Q: The target is the copper chaperone PCu(A)C from Bacteriovoracales.

Target sequence: MKTIISTFLMSATLFAGAITAKDPYVRVMPPGASASAGFVVFENSSDKDIKIIGANTDFAGTTELHTHEIKEGIMQMRKVESMTVPAKGKLVLKPHGKHLMFFDLKKNLKPNDKVQIKFKLSNDETLDATFMARDLKSKH

Starting nanobody sequence: QVQLVESGGALVQPGGSLRLSCAASGFTIGGAVLRWYRQAPGKEREWVAGMEGIRDRTSYEDSVKGRFTISRDDARNTVYLQMNSLKPEDTAVYYCNVFMWDEYWGQGTQVTVSS

Backbone model:
């Protein structure tokens, strides 16, 4: 009897290629807000640098890659065209650092809602990831 | 250190106008999402107007659309809310908000619309 089918993580990870997304989330915003931010850790299992060169999602009209810099004590945010995930390394998108910006929000996300974000990679592949909506203005 | 300081709140008659200012320091407002909120006595804070920093797109809560205008001056690192045709229901503390990866708030400025 051999009906042990299953134990797979087969669902998506077999075709994730070299880049995987860890701990992905999007901020929950108040109703009527037109923008939000997203965070994730990209891991690269390959021996080649791979760049994130774009992103899109159905819950926002525009998705942008942004960086945060401090020059002489002054904080600056700016859009970037790409972000590198180093060979055998990680790219961390976090508050106060590199991050995703979502503009023209098309729906009000609630905590624990899930949204799909598609990333375009420099090796002509895409990475689909499920982001969880989190309320970072958590109460105490 | 990020700081937002609102000013321009006042007592005005119905039908009057006010311009609120929000001076930002510690960061440049380019690239950030700029927003105004308000909180009337006994009510929850509500979103009023927003502006995408890079795209200059504006959006407004329905009750203020056509009467309020959000704008900015990058050289002065300042956000504005022009409020026209003010009504008693516009009475509230108005808060400047900047969203980048997190939210930053000012202390608020009081607007009172009363005859």
């Amino acid at each position: 009897m051999k009906t042990i089918i299953s134990t797979f993580l087969m669902s998506a990870t077999l075709f994730a290629g070299a880049i995987t997304a860890k701990d992905p989330y999007v901020r929950v915003m108040p109703p009527g807000a037109s923008a939000s931010a997203g965070f994730v850790v990209f891991e690269n299992s390959s021996d080649k640098d791979i760049k994130i060169i774009g992103a899109n999602t159905d819950f926002a009209g525009t998705t942008e890659l942004h960086t945060h810099e401090i020059k002489e004590g002054i904080m600056q945010m700016r859009k970037v065209e790409s972000m590198t995930v180093p060979a055998k390394g990680k790219l961390v998108l976090k508050p106060h650092g590199k991050h995703l910006m979502f503009f023209d929000l098309k729906k009000n996300l609630k905590p624990n809602d899930k949204v799909q974000i598609k990333f375009k990679l420099s090796n002509d592949e895409t990475l689909d990831a499920t982001f969880m909506a989190r309320d970072l203005k958590s109460k105490h | 250190q990020v700081q937002l300081v609102e000013s321009g709140g006042a007592l005005v008659q119905p039908g009057g106008s006010l311009r609120l200012s929000c001076a930002a320091s510690g960061f440049t407002i380019g690239g950030a999402v700029l927003r105004w909120y308000r909180q009337a006595p006994g009510k929850e804070r509500e979103w009023v107007a927003g502006m995408e920093g890079i795209r200059d797109r504006t959006s407004y809560e329905d009750s203020v659309k056509g009467r309020f205008t959000i704008s900015r001056d990058d050289a002065r690192n300042t956000v504005y809310l022009q409020m026209n045709s003010l009504k008693p229901e516009d009475t509230a503390v108005y808060y400047c908000n900047v969203f980048m990866w997190d939210e930053y708030w000012g202390q608020g400025t009081q607007v009172t619309v009363s005859s």

A: Every structure and outcome here is a prediction, and none comes from measurement.

Q: What do the replacements G26H, I54F and R57D do to the starting nanobody?

A: Predicted affinity decreases, so the start remains the baseline. There, binder G26 forms a backbone hydrogen bond with target M75, I54 grazes target H66 and K79, and R57 forms a salt bridge with target D104. The mutant cannot be placed reliably, but an aspartate facing target D104 could turn attraction into repulsion.

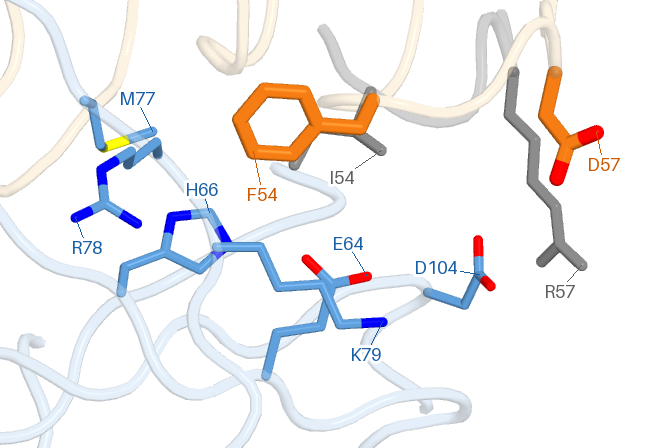
I54F and R57D are shown near target E64, H66, K79 and D104, with old side chains gray, new ones orange and target residues blue. Dashes in these pictures mark polar contacts in a single prediction; the discussion ignores those that don't recur across predictions.

Q: How about F27M, T28L and W101D?

A: The predicted effect is strongly positive, and this mutant becomes the baseline. In CDR1, M27 still rests on target M75, while L28 keeps the backbone bond to it and adds packing against target I74 and Q76. In CDR3, D101 gives up tryptophan's contact with target M75 and M77 but hydrogen-bonds to target H68, H99 and the H96 backbone. The added packing, the polar bonds or both may be responsible.

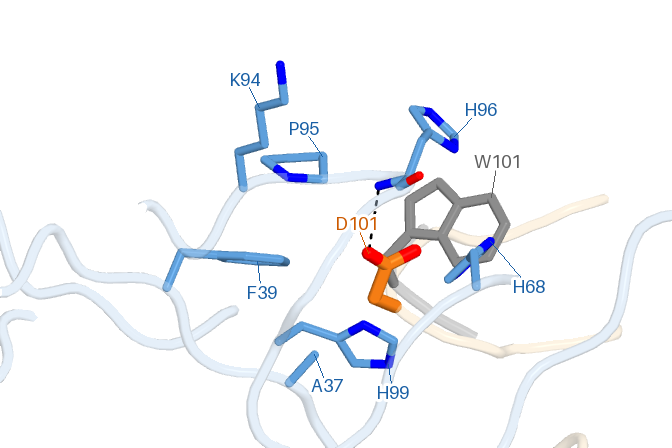
W101D is shown among target F39, H68, P95, H96 and H99.

Q: What happens with S59G, D101V and D102S?

A: Predicted affinity decreases sharply, and no dependable binding pose emerges. Binder S59 has no stable contact to lose. Valine, however, cannot reproduce the side-chain bonds from D101 to the target histidines, and serine cannot keep the salt bridge from D102 to target R27, so the CDR3 replacements are the likelier cause.

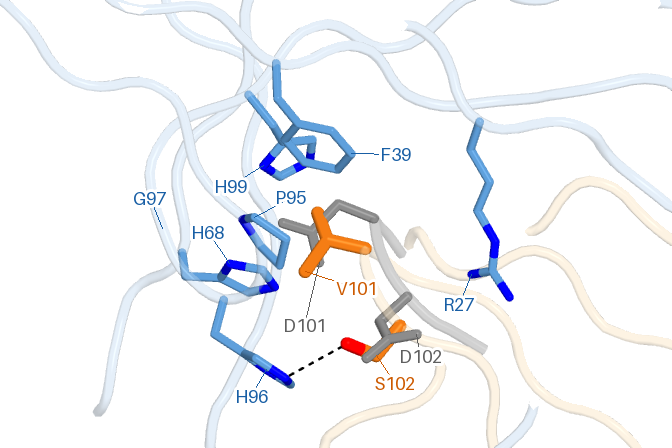
D101V and D102S appear with target R27, H68, H96 and H99.

Q: And E52A, F99W and Y104L?

A: The predicted effect is strongly negative, with the mutant's position left uncertain. In the baseline, binder E52 lies against target F103, F99 nestles among target R27, M29, S36, A37 and M101, and Y104 touches target M75 and hydrogen-bonds to H96. Tryptophan may be too large for that niche, and leucine lacks tyrosine's hydroxyl.

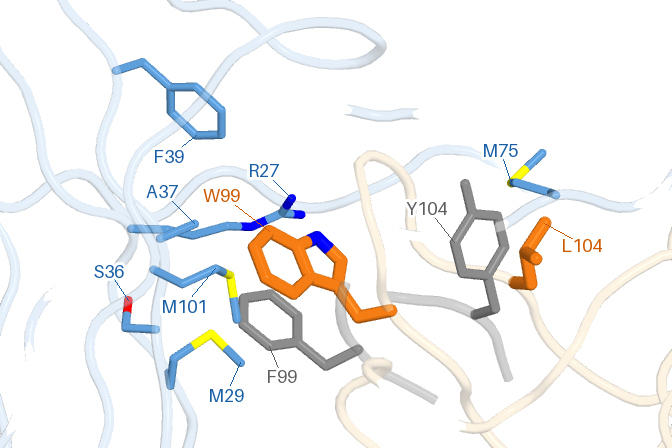
F99W and Y104L are drawn with target R27, M29, A37, M75 and M101.

Q: What comes of V33I, D102S and Y104M?

A: Predicted affinity decreases. Binder I33 keeps valine's contact with target A35 but not F103. S102 loses the salt bridge to target R27 and the hydrogen bond to H96, and M104 lets go of target M75 and H96. The backbone bond from binder D101 to target R27 also disappears, suggesting a looser CDR3.

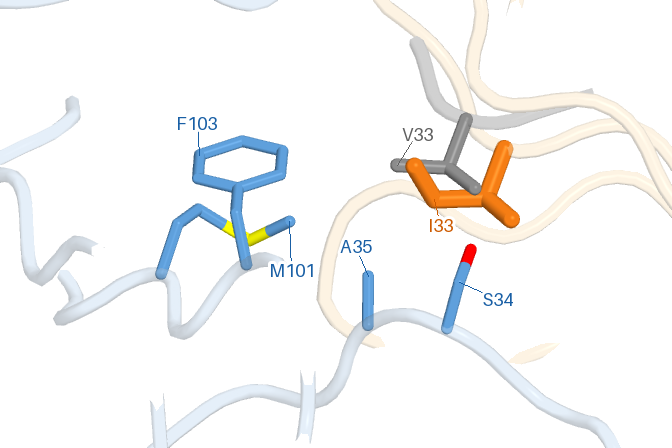
V33I is shown beside target S34, A35, M101 and F103.

Q: How does the mutant with A32F, R35G and Y104F fare?

A: Its predicted effect is negative. Binder F32 gains packing on target Q76 and M77, but G35 drops arginine's hydrogen bond to the target A35 backbone. F104, without a hydroxyl, loses the bond to target H96 and only brushes M75. Binder M100 also leaves target Q76. The new packing apparently does not cover these losses.

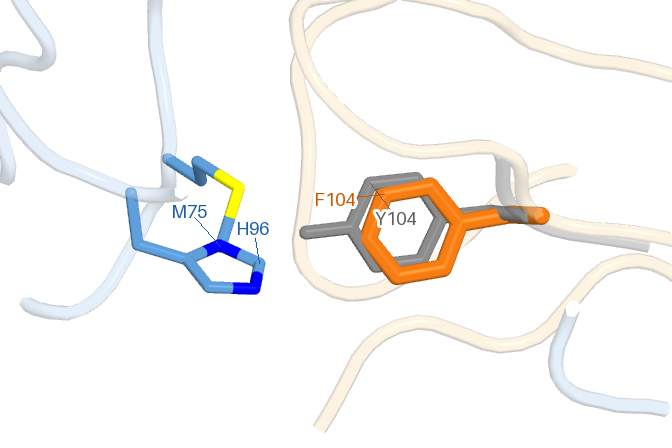
Y104F appears beside target M75 and H96.

Q: What about M27V, I54R and R57K?

A: Predicted affinity increases, and all three enter the baseline. In CDR2, R54 forms a salt bridge with target E64 where isoleucine has no steady partner, and K57 preserves the bridge to target D104. Binder E52 moves away from that same aspartate and bonds to the target A35 backbone. V27 makes less contact with target M75, so better charge pairing is the more plausible explanation.

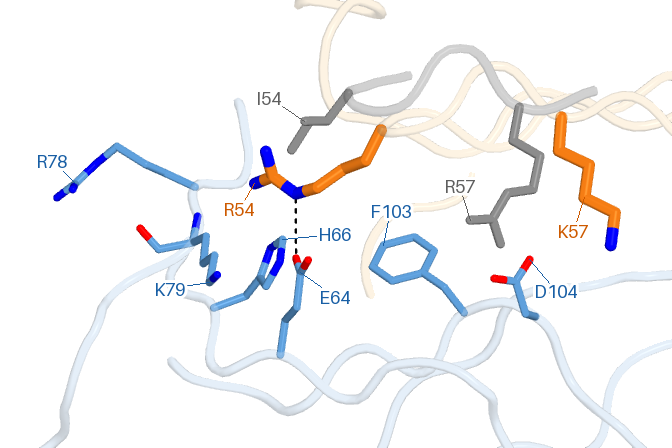
I54R and R57K are shown with target E64, K79, F103 and D104.

Q: What follows from G26L, E52L and R55P?

A: The predicted effect is negative. Binder L26 keeps the backbone bond to target M75, and position 55 has no stable contact before or after. The visible loss is at binder 52, where leucine cannot make glutamate's hydrogen bonds to target S34 and the A35 backbone. Proline might also constrain CDR2, though the contacts do not show this.

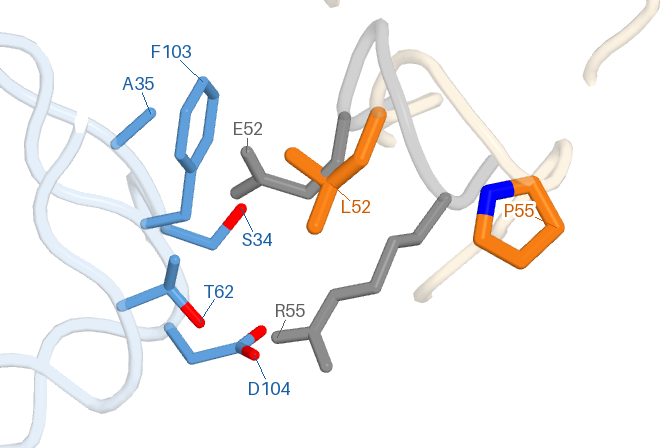
E52L and R55P are drawn near target S34, A35, F103 and D104.

Q: Suppose the replacements are R35F, E52I, D101W and D102E?

A: Predicted affinity increases, making this the baseline. Binder F35 and I52 trade hydrogen bonds around target S34 and A35 for packing on target A33 and F103, respectively. The restored W101 contacts target F39, H68, M75, M77, P95 and H99 and hydrogen-bonds to H96. Binder E102 keeps a bond to target H96 but loses the R27 salt bridge, while binder R55 gains one with target E64. Broader nonpolar contact may outweigh the lost polar bonds, though no single replacement can be credited.

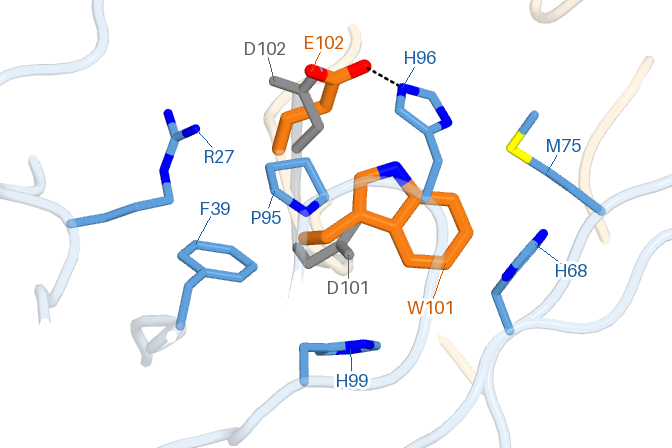
D101W and D102E appear among target R27, F39, H68, M75 and H96.

Q: What do V27F, F35R and E102D do from there?

A: They bring a large decrease in predicted affinity. Each looks reasonable locally: binder F27 packs against target M75, R35 bonds to the target A35 backbone, and D102 exchanges target H96 for a salt bridge with R27. Yet binder positions 35 and 47 lose target A33, F99 loses target R27, and M100 loses target Q76. This scattered loss of packing may matter, but does not clearly explain so large a drop.

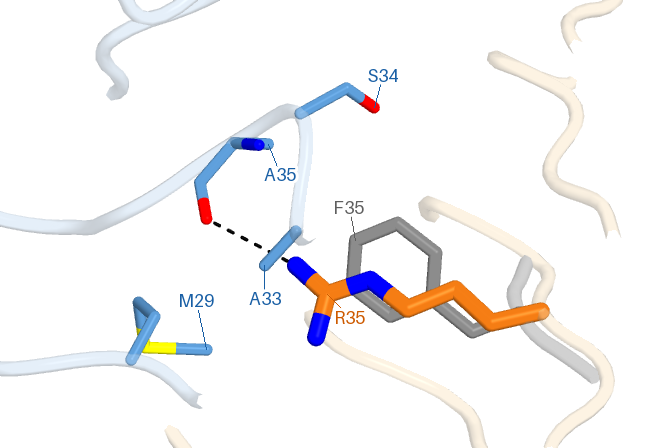
F35R is shown with target M29, A33, S34 and A35.

Q: And G26V, G31V, W101L and Y104F?

A: The predicted effect is strongly negative. Binder L101 retains only target M75 from tryptophan's pocket, and F104 has no lasting contact. V26 keeps its backbone bond and V31 reaches target Q76, but the pose shifts: binder M100 moves onto target A37 and F39, while binder V33 and F35 lose their packing. An underfilled pocket is a plausible cause.

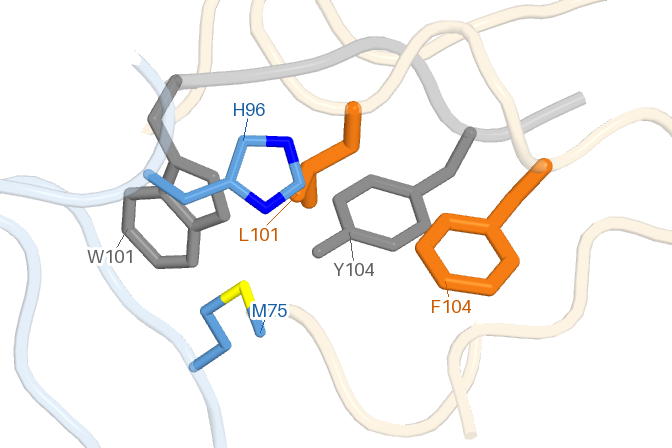
W101L and Y104F are shown near target M75 and H96, with the old binder laid onto the new pose.

Q: How do G26V, I52W and W101Y compare with the baseline?

A: Predicted affinity decreases. Binder V26 holds the backbone bond, and W52 touches target T62 as well as F103. Y101 occupies much of the pocket and hydrogen-bonds to target H68 and H96, but misses M75 and M77, which may be the cost of a smaller ring. Binder R54 also ends up near the like charge of target K79.

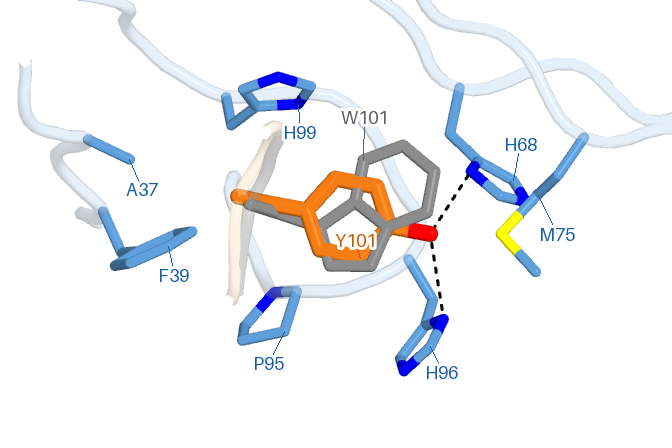
W101Y is drawn among target F39, H68, M75, H96 and H99.

Q: What is the result of A32V, F35Y and S59G?

A: Predicted affinity decreases steeply. Binder V32, like alanine, hardly meets target M77. Y35 adds hydrogen bonds to the target S34 and A35 backbone, while G59 loses serine's bond to target S34. Other polar contacts appear, but binder W47 comes off target A33 and M100 off target Q76. Accommodating the hydroxyl may disturb packing, although the contacts leave the cause unsettled.

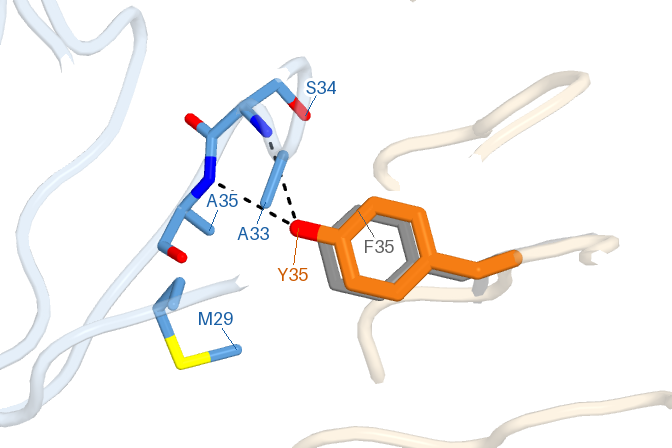
F35Y appears beside target M29, A33, S34 and A35.

Q: What about R55L, S59E and E103D?

A: Predicted affinity is essentially unchanged, and the baseline stays. Binder L55 gives up the salt bridge to target E64, and E59 touches target S34 without serine's hydrogen bond. The shorter D103 keeps the bridge to target R27 but leaves M29. A new bond from binder W105 to target S138 may offset some of this.

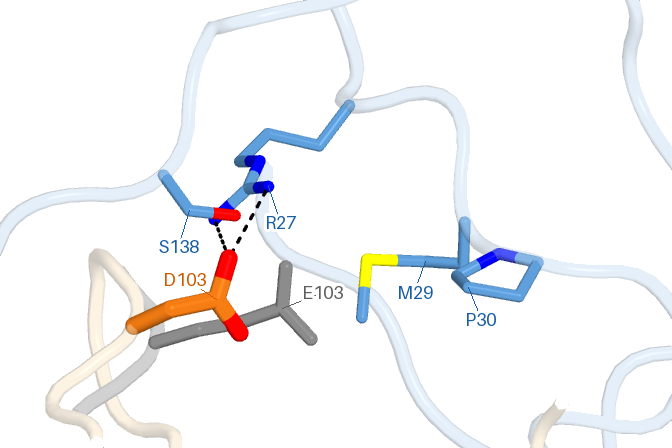
E103D is shown with target R27, M29, P30 and S138.

Q: And R55T, S59Y and E103D?

A: Here the predicted effect is positive, and the mutant becomes the baseline. Binder T55 also forgoes target E64, and D103 again pairs with target R27, but Y59 now lies against target S34 and D104. Since the previous mutant shares E103D, the difference points to binder positions 55 and 59, most plausibly the wider reach of the tyrosine ring.

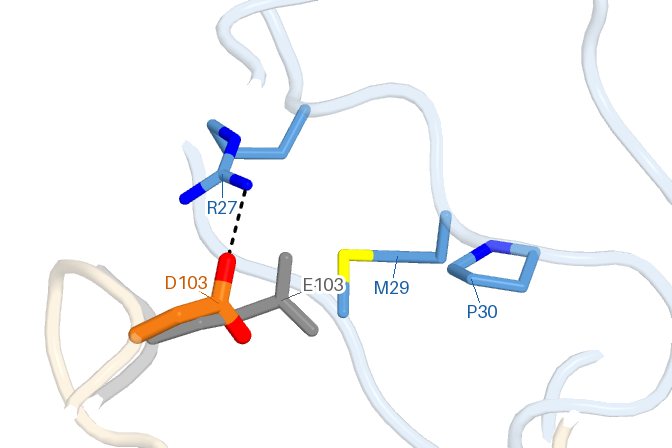
E103D is drawn beside target R27, M29 and P30.

Q: What happens with M100F, W101V and E102T?

A: There is a large decrease in predicted affinity. Binder F100 sits on target S36, A37 and M101, leaving the target M75 to M77 stretch that methionine covers. V101 reaches only target F39, P95 and H99, and neither it nor binder T102 hydrogen-bonds to target H96. CDR3 seems to lose both its fit and its polar anchoring.

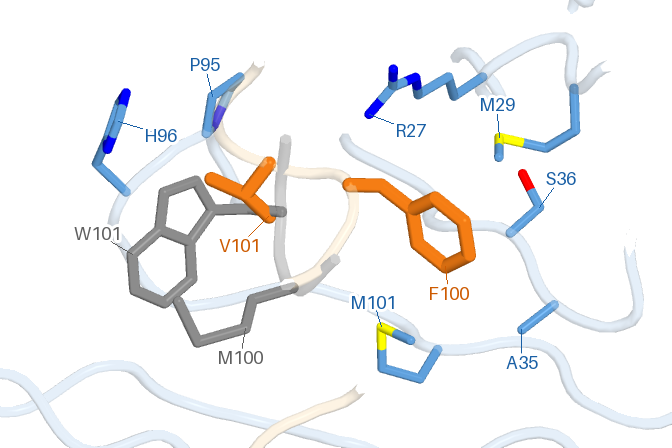
W101V and M100F appear with target S36, P95, H96 and M101.

Q: How do G31I, I52M and Y104V turn out?

A: Their predicted effect is strongly negative. Binder I31 gains target Q76 and M52 keeps target F103, but V104 loses tyrosine's contact with target M75, and W101 slips off target M77. Weaker packing on these methionines may be responsible, as may a branched residue in place of a flexible CDR1 glycine.

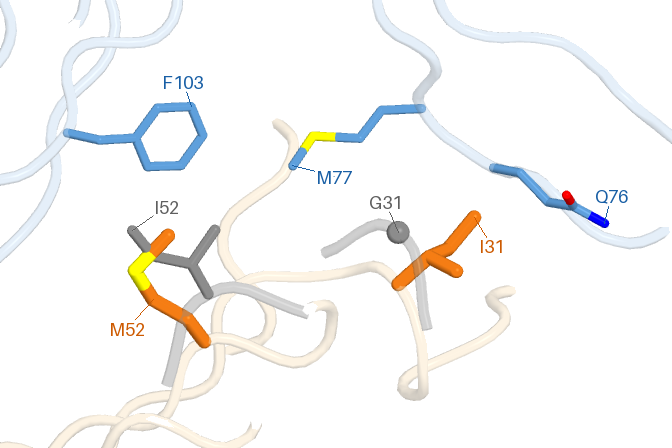
I52M and G31I are shown with target Q76, M77 and F103.

Q: What do G26L, A32R and F35Y give?

A: Predicted affinity decreases greatly. Binder L26 retains the backbone bond to target M75, R32 reaches target M77, and Y35 contacts target M29 and A33 while bonding to the S34 and A35 backbone. Meanwhile, binder Y59 loses target D104 and M100 loses target Q76. As in the earlier F35Y mutant, local gains may come at the expense of fit elsewhere.

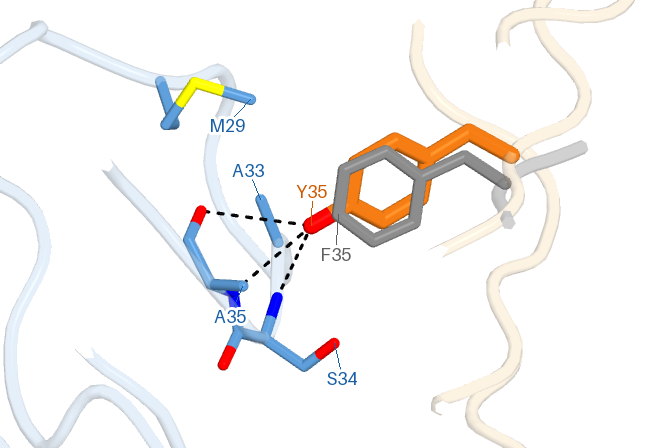
F35Y is drawn near target M29, A33, S34 and A35.

Q: Which design is best overall?

A: It is the baseline reached with R55T, S59Y and E103D, which has a confidently modelled interface and a large increase in predicted affinity over the start. It also carries F27V, T28L, R35F, E52I, I54R, R57K and D102E.

Final sequence: QVQLVESGGALVQPGGSLRLSCAASGVLIGGAVLFWYRQAPGKEREWVAGMIGRTDKTYYEDSVKGRFTISRDDARNTVYLQMNSLKPEDTAVYYCNVFMWEDYWGQGTQVTVSS

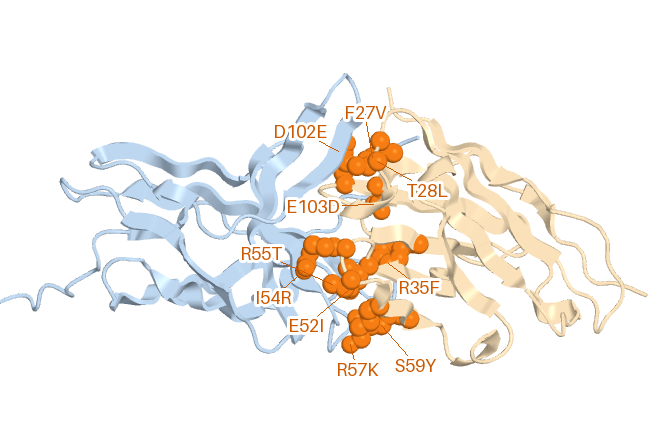
The final complex shows the target in pale blue and the binder in pale orange, with side chains that differ from the start as orange spheres.

Q: What does this target want from a binder?

A: The replacements come in groups, so preferences at single positions are inferences. The predictions favor a CDR3 with W101 in the pocket lined by target F39, H68, P95, H96 and H99, though a hydrogen-bonding aspartate also serves in an earlier baseline. Around it, they favor binder F99 against target M29 and M101, binder M100 and Y104 against target M75, and acidic residues at binder 102 and 103 facing target H96 and R27.

In CDR1, they favor backbone bonds from G26 and L28 to target M75, with nonpolar V33 and F35 near target A35. Framework Y37 and W47 cover the target loop from P30 to A33. In CDR2, they favor I52 on target F103, a positive R54 opposite target E64, and an aromatic Y59 across target S34 and D104.

The predictions disfavor mutants with valine or leucine at binder 101, tyrosine at 35, larger residues at 26, 31 or 32, or any tested replacement of Y104. Extra hydrogen bonds alone do not ensure higher predicted affinity, particularly when existing packing is lost.